The nanobody followed here covers a surface of uracil phosphoribosyltransferase from an unclassified Nitratiruptor that is made of helices, short strands and loops, with aromatic side chains set among charged ones. Nothing here is measured: the structures and all effects on binding come from computation.

Target sequence: MIYHSTHPLIKHLVNSIRDISIDAQRMREYIGTIAQFLLFEALRNQQLVPKTISTWIGSKEFGFLDEENFVFIPILRAGIPMMEGVLPLFPKAKAGFLAMKRDESTFEPIVYYKRFPKLENKTVFLCDPMVATGGSLHDAIKIVGKENPAKIITLNIVGVQEGLEYAQSANENVDIYIAQIDDHLNDKKYIIPGLGDAGDRAYNTEEE

Starting nanobody: EVQLVESGGGLVQAGGSLRLSCVASGIKYRLFHMAWYRQPPGNERDWVATILVSLTRYADSVKGRFTVSRDNAKNTLYLQMNSLEPEDTATYYCWDKSYDIWGQGTLVTVSS

Predicted structure:
Amino acid sequence: MIYHSTHPLIKHLVNSIRDISIDAQRMREYIGTIAQFLLFEALRNQQLVPKTISTWIGSKEFGFLDEENFVFIPILRAGIPMMEGVLPLFPKAKAGFLAMKRDESTFEPIVYYKRFPKLENKTVFLCDPMVATGGSLHDAIKIVGKENPAKIITLNIVGVQEGLEYAQSANENVDIYIAQIDDHLNDKKYIIPGLGDAGDRAYNTEEE
Amino acid sequence: EVQLVESGGGLVQAGGSLRLSCVASGIKYRLFHMAWYRQPPGNERDWVATILVSLTRYADSVKGRFTVSRDNAKNTLYLQMNSLEPEDTATYYCWDKSYDIWGQGTLVTVSS
């Protein structure tokens, strides 16, 4: 399922990072904040599990998210600010990392670095701010899916409809959360109006 | 059951044009990563063109003459073949990566 956010606060934050005058630190902070709100929407129907804690009036049982069941995996490098926003909410959640590109002649993925905790029966959150052609996200979903997670959820900031649909086709049980669906890709496969190059803007590498 | 069916083959003179179609049926999701291959008589199947979402790639032997495109509403992949040469004579197959399935092929014969 593709879930396009309609919340005005999320729209405000996405449009704030379209502004080329914001610096890299502010952009990373906003990307992390948008990821928190996307996660808030993604967890709407999550069941709580009972946990006994020590309170000022003694031991009491309360409902908690089963955070040990959560795994966050950013697609490097632009996904890192998203994970940095959400991971602090869950001290016991696990993180992985995935760096890859596409072979331009075969369109097959080339994995440069993969470091995953155990994914079996976990809820896995893939973090990728930009979904242009959908190739990176599609391949990431395929790679994660081979590890038999209970659920794959993706957190994405800006994308185009066809790229999101391609990513969704990688797994029948994936849920894609997208903050903004923009109009189209240009000839260089940039999202229009989009954000430009999110990785370069977030890390001061626009001239490299 | 997912099926691919090619059509549009036939006999054409050198320099002519044909448009091949590949209709997909029984699919759960749209097809995004598809390709055309061809098998010349007595030879192995050779890659011709690939479409992935909006990205296209072509074998060097067909660049500038062939165009791959897709109609998502009809679940149909196309191959527009222009400036045909006798060396283009082959059975043409469409292929989908997600289902890893092939059509039965359509014969193209280019006469001099």

Numbering runs sequentially along each chain, rather than by an antibody scheme. At the start, the nanobody's CDR2 loop gathers around target F107 and Y166, CDR1 lies against the helix bearing target E165, and CDR3 reaches target E108. Substitutions are always in the nanobody, and each mutant is built on and compared with the current lead, initially the starting design.

## Mutant 1

The substitutions are R to H at position 30, which forms a salt bridge with target E165, and L to W at position 55, which rests against target F107, T133 and K189. The calculation disfavors the pair and yields no reliable complex. Histidine probably gives up the ion pair, while tryptophan may be too bulky for the leucine's space.

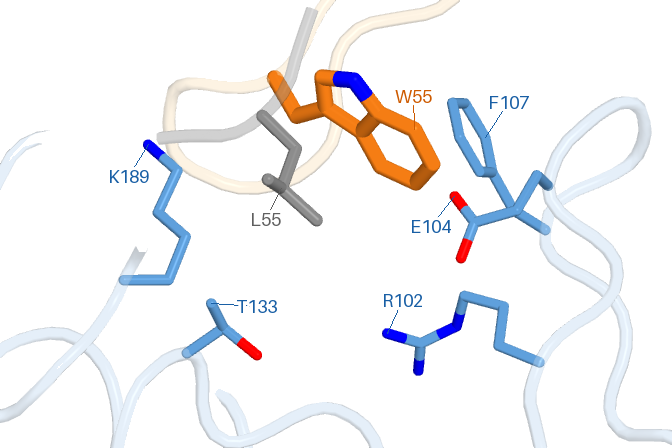
L to W at position 55 near target F107, T133 and K189, with old side chains gray, new ones orange and target residues blue. These views use one predicted model apiece and draw its polar contacts as dashes; the text goes by what most predictions agree on, which may be fewer bonds.

## Mutant 2

H to Y at position 33 replaces a residue that only grazes target T106, F107 and Y166; T to D at position 50 replaces one lying against F107. This mutant ranks lower, and its placement is uncertain. Burying a carboxylate against a phenyl ring could be costly, though the larger tyrosine may also contribute.

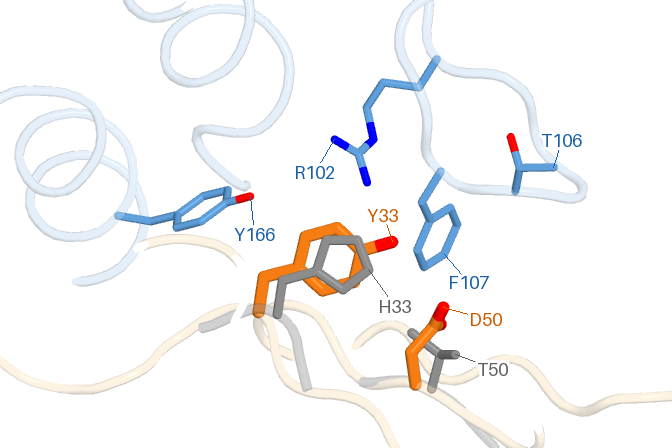
H to Y at position 33 and T to D at position 50, with target T106, F107 and Y166.

## Mutant 3

S to R at position 54 comes with R to W at position 57. The serine hydrogen-bonds to target K189; the arginine contacts target E104 and F107 and bonds to the E104 backbone. The pair is predicted to be damaging, with no dependable pose. Both substitutions alter hydrogen-bonding side chains, so either could be responsible.

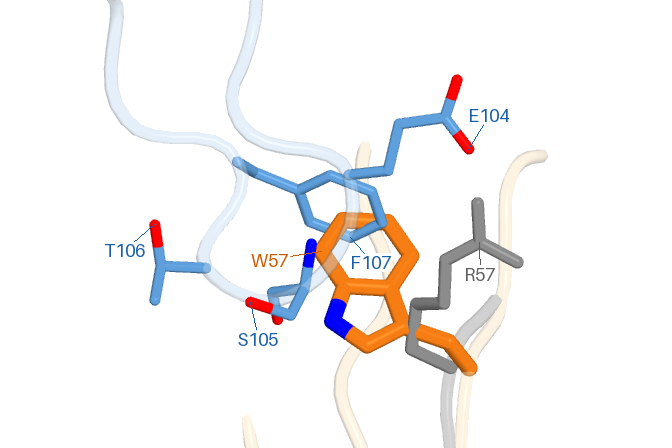
R to W at position 57, overlaid on the earlier design's pose, with target E104 and F107.

## Mutant 4

F to K at position 32 removes a ring lying on target E165, Y166 and S169, while R to K at position 57 shortens the side chain reaching target E104. The modelled interaction gets weaker, and no binding mode is well supported. Lysine keeps arginine's charge, but likely reproduces neither its hydrogen-bond geometry nor phenylalanine's flat face.

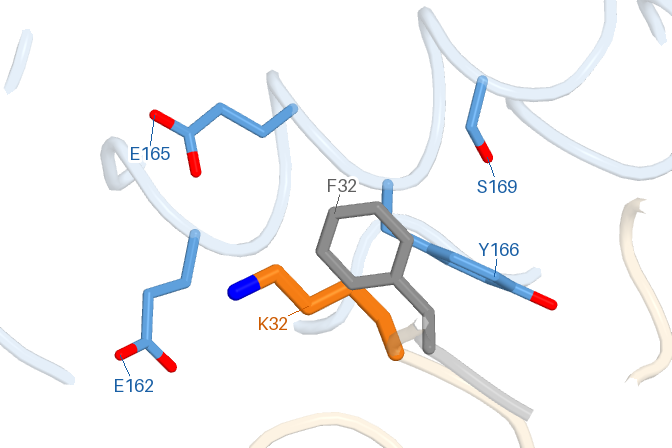
F to K at position 32, with target E165, Y166 and S169.

## Mutant 5

Three CDR1 residues change: K to R at position 28, Y to Q at position 29 and R to W at position 30. K28 has no steady partner, Y29 brushes target S169 and E172, and R30 pairs with target E165. The mutant ranks lower and cannot be placed reliably. As in mutant 1, losing the R30 salt bridge is one possible cause.

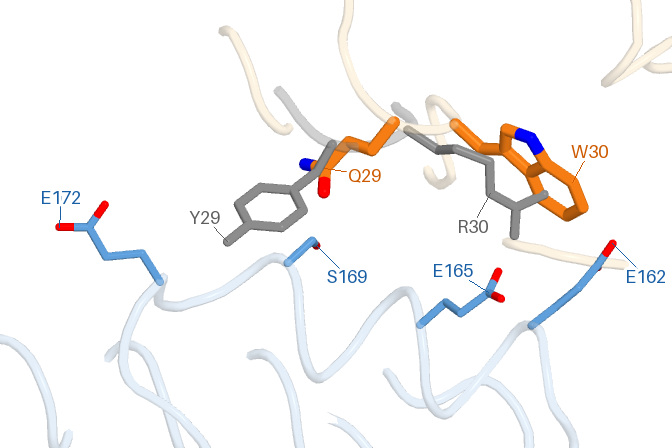
Y to Q at position 29 and R to W at position 30, with target E165, S169 and E172.

## Mutant 6

S to R at position 54 again replaces the serine bonded to target K189, now alongside T to K at position 56, which has no lasting contact. This combination is disfavored by the calculation, and its pose is unresolved. Two added positive charges near a target lysine may be unwelcome in this setting.

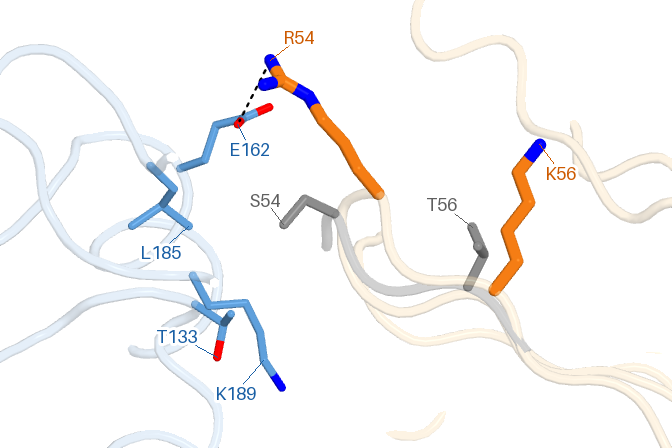
S to R at position 54 and T to K at position 56, with target E162 and K189.

## Mutant 7

F to Y at position 32 adds a hydroxyl to the ring on target E165, Y166 and S169. K to H at position 97 replaces the salt-bridge partner of target E108. The modelled interaction gets stronger, and this becomes the current lead.

Y32 lies against target E162, E165 and Y166. H97 hydrogen-bonds to target E108 and D139 and contacts P109. Nanobody H33 and W47 also engage the target's S105–T106 loop, although S54 loses a bond to K189. Polar rings seem suited to this acidic surface, offering both packing and hydrogen bonds, but neither substitution is tested alone.

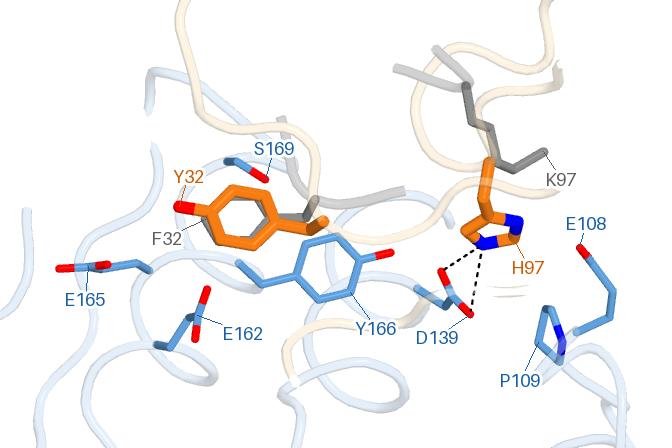
F to Y at position 32 and K to H at position 97, with target E108, D139, E165 and Y166.

## Mutant 8

L to I at position 55 reshapes the side chain on target F107, T133 and K189. R to V at position 57 shortens one now lying along target S105 and F107. The result ranks much lower, without a trustworthy pose. Valine probably cannot cover the surface that arginine spans.

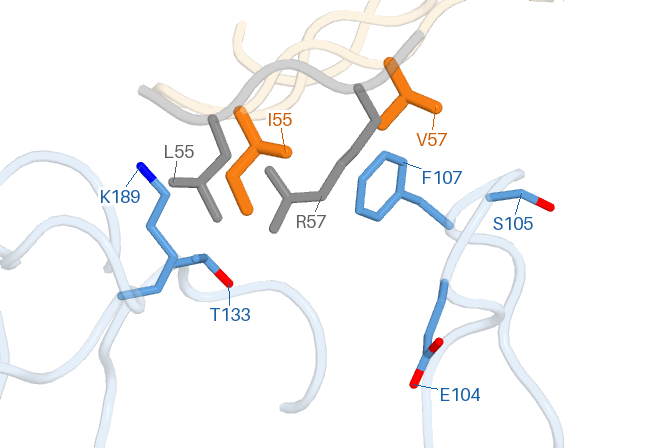
L to I at position 55 and R to V at position 57, with target S105, F107 and K189.

## Mutant 9

This mutant combines S to R at position 54, L to I at position 55 and S to T at position 98. S54 now only skims target L185, L55 sits on target F107, T133 and K189, and S98 hydrogen-bonds to target H138 and K142. The set is predicted to be advantageous and is carried forward.

R54 forms a salt bridge with target E162, as nanobody R70 loses its own. I55 keeps F107 and K189, and T98 retains the serine's bonds while adding packing on H138. The new ion pair and extra methyl group plausibly help. R54 and I55 both appeared in lower-ranking mutants, so their effects seem to depend on the surrounding substitutions.

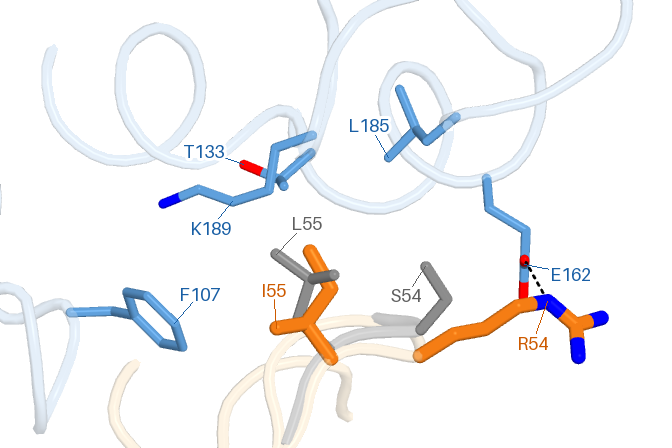
S to R at position 54 and L to I at position 55, with target F107, E162 and K189.

## Mutant 10

K to A at position 28 trims a side chain now touching target E172. H to N at position 97 replaces the ring that contacts target P109 and bonds to D139. The calculation strongly disfavors this mutant and finds no convincing complex. Both residues shrink, probably sacrificing contact at separate edges of the site.

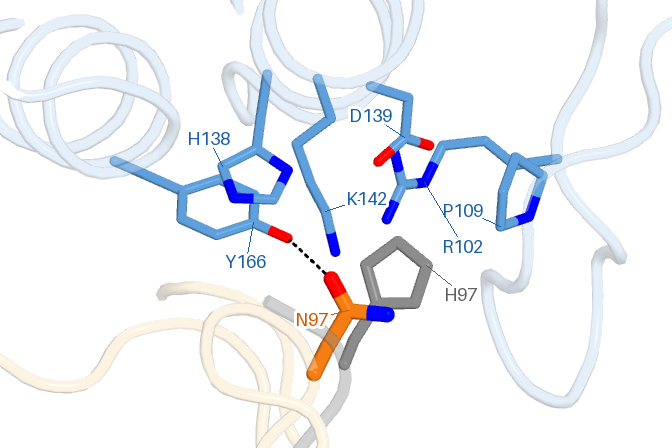
H to N at position 97, with target P109, D139 and K142.

## Mutant 11

Next come Y to L at position 32 and H to I at position 33. Y32 bonds to target E165 and lies on Y166; H33 bonds to target Y166 and the T106 backbone and touches F107. The modelled interaction gets far weaker, leaving the pose uncertain. Aliphatic side chains cannot supply these hydrogen bonds, a likely reason.

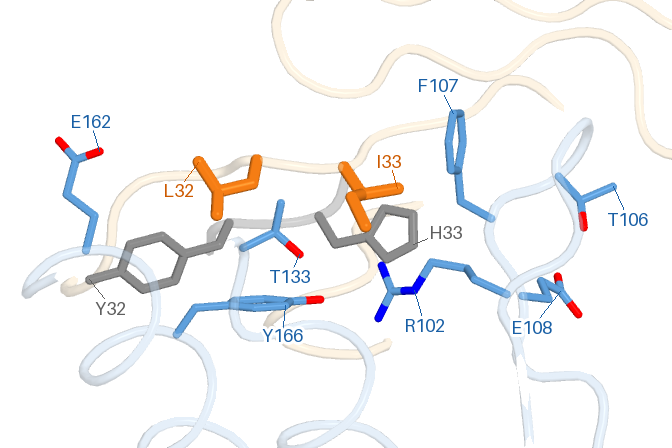
Y to L at position 32 and H to I at position 33, with target T106, F107 and Y166.

## Mutant 12

Y to M at position 32 replaces the ring on target E165 and Y166, and L to N at position 52 replaces the leucine among target F107, T133 and Y166. The pair is predicted to be severely damaging, with no reliable placement. A polar amide probably suits that aromatic patch poorly, and methionine lacks tyrosine's ring and hydroxyl.

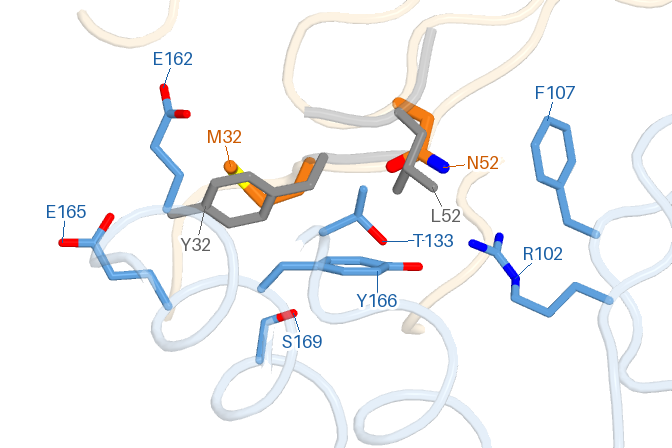
Y to M at position 32 and L to N at position 52, with target F107, E165 and Y166.

## Mutant 13

The substitutions are V to Q at position 53, I to T at position 55 and H to N at position 97. The old residues contact target T133 and E162, F107 and K189, and P109 and D139, respectively. This mutant ranks far lower. Q53 makes only glancing contact, T55 keeps just F107, and N97 exchanges the histidine's contacts for a backbone bond to target K142. Thinner packing at all three sites likely explains the drop.

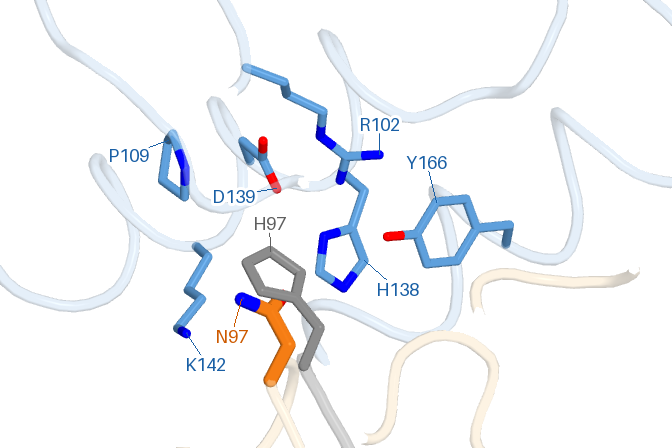
H to N at position 97, with target P109, D139 and K142.

## Mutant 14

R to T at position 30 changes a residue that by now merely brushes target S169; T to S at position 50 removes a methyl beside target T106 and F107. The pair is predicted to be tolerated, ranking about level, and the current lead stays. T30 has no steady contact, while S50 keeps both partners. With its salt bridge already gone, R30 appears dispensable.

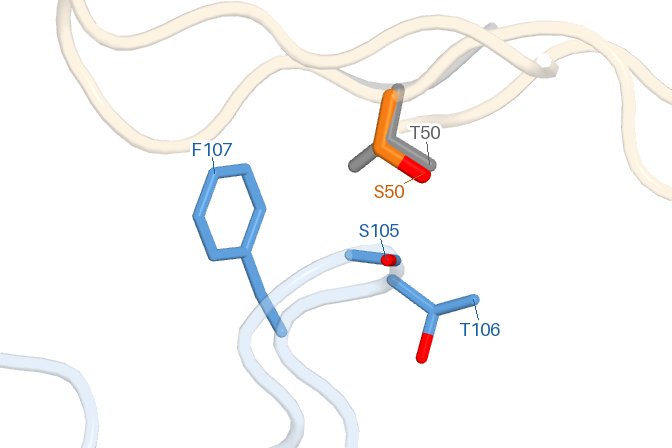
T to S at position 50, with target T106 and F107.

## Mutant 15

V to L at position 53 lengthens a side chain on target T133 and E162. D to E at position 100 lengthens one with no stable partner. The calculation favors this mutant, which becomes the current lead.

L53 additionally reaches target Y166, and E100 forms salt bridges with target K142 and K146. Nanobody W95 and H97 gain bonds to target E108, while Y37 loses its bond there and Y32 its bond to E165. One extra carbon at each position seems to close a gap, though their contributions cannot be separated.

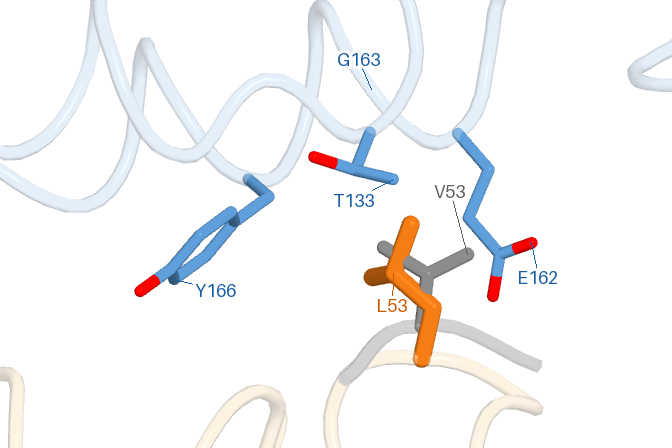
V to L at position 53, with target T133, E162 and Y166.

## Mutant 16

L to W at position 52 enlarges the residue on target F107 and Y166. H to L at position 97 and T to L at position 98 replace side chains bonded to target E108 and D139, and to H138, respectively. The modelled interaction gets much weaker, and no pose is dependable. Lost CDR3 hydrogen bonds, crowding by tryptophan, or both may be responsible.

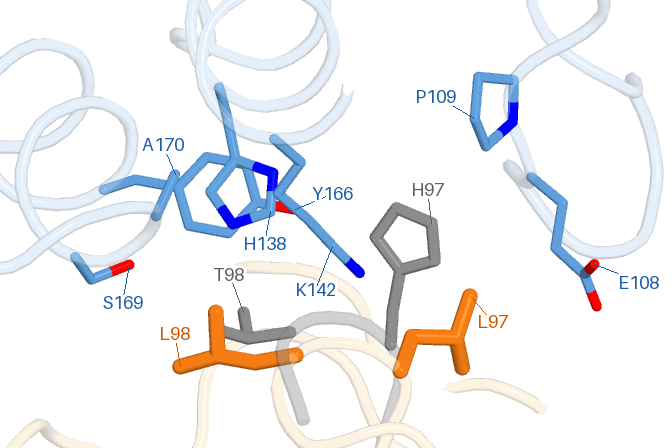
H to L at position 97 and T to L at position 98, with target E108, H138 and K142.

## Mutant 17

T to H at position 50 puts a ring beside target T106 and F107, and E to Q at position 100 neutralizes the partner of target K142 and K146. The calculation disfavors the pair heavily. Q100 loses both salt bridges and only grazes target E108. H50 keeps F107 alone, and nanobody H33 and W47 lose contacts with the S105–T106 loop. Lost charge pairing and a crowded loop could both matter.

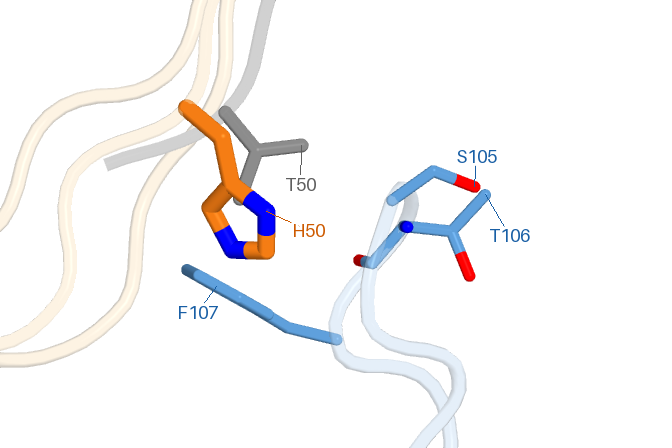
T to H at position 50, with target S105, T106 and F107.

## Mutant 18

K to R at position 28 changes a residue now salt-bridged to target E172, and L to I at position 52 shifts the branch point of the side chain on target F107 and Y166. The mutant ranks lower. R28 keeps the bridge and adds a bond to the E172 backbone, and I52 keeps both partners, so these contacts do not explain the decline. Nearby fit may suffer, since nanobody T50 loses F107 and R57 loses its bond to target E104.

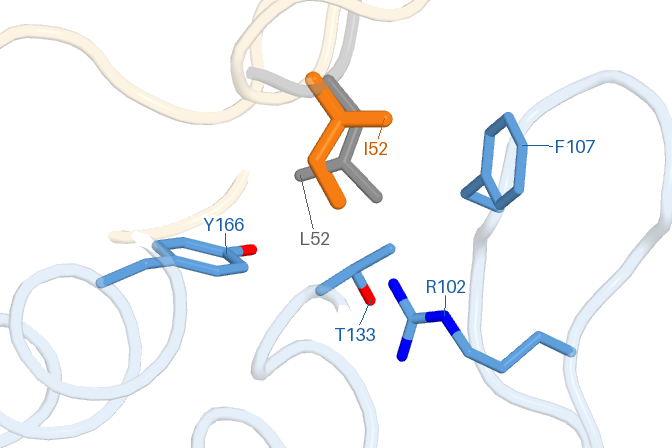
L to I at position 52, with target F107 and Y166.

## The final design and what the target wants

Mutant 15 is the overall best, ranking far above the start with a confidently predicted interface. Its new residues are Y32, L53, R54, I55, H97, T98 and E100.

Final nanobody: EVQLVESGGGLVQAGGSLRLSCVASGIKYRLYHMAWYRQPPGNERDWVATILLRITRYADSVKGRFTVSRDNAKNTLYLQMNSLEPEDTATYYCWDHTYEIWGQGTLVTVSS

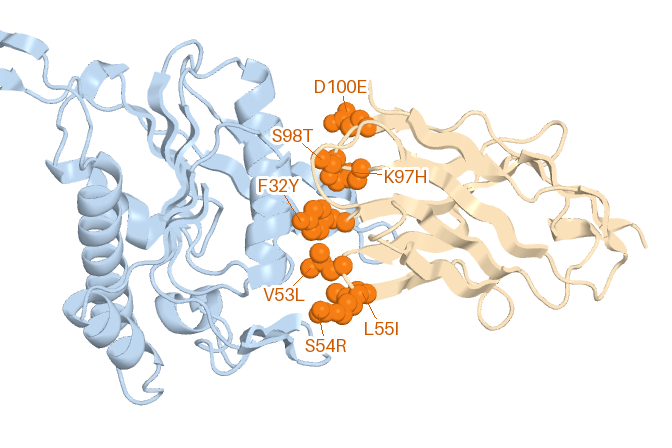
The final complex, with the target pale blue, the nanobody pale orange and substituted side chains as orange spheres.

The predictions favor aliphatic side chains at nanobody positions 52, 53 and 55, here leucine, leucine and isoleucine, covering target F107, T133 and Y166. Position 50 suits a small threonine or serine, and R57 lies along the target's E104–F107 stretch. Around this core they favor polar rings: Y32 and H33 against target Y166, and H97 between target E108 and D139, with T98 bonding to target H138. At the rim, charges are complementary, with K28 facing target E172, R54 facing target E162, and E100 facing target K142 and K146.

The calculations argue against bulky or polar replacements in the aliphatic core, a large or charged residue at position 50, removing the rings at 32, 33 or 97, replacing R57, and neutralizing E100. Because every mutant changes several residues, these preferences are inferred from combinations.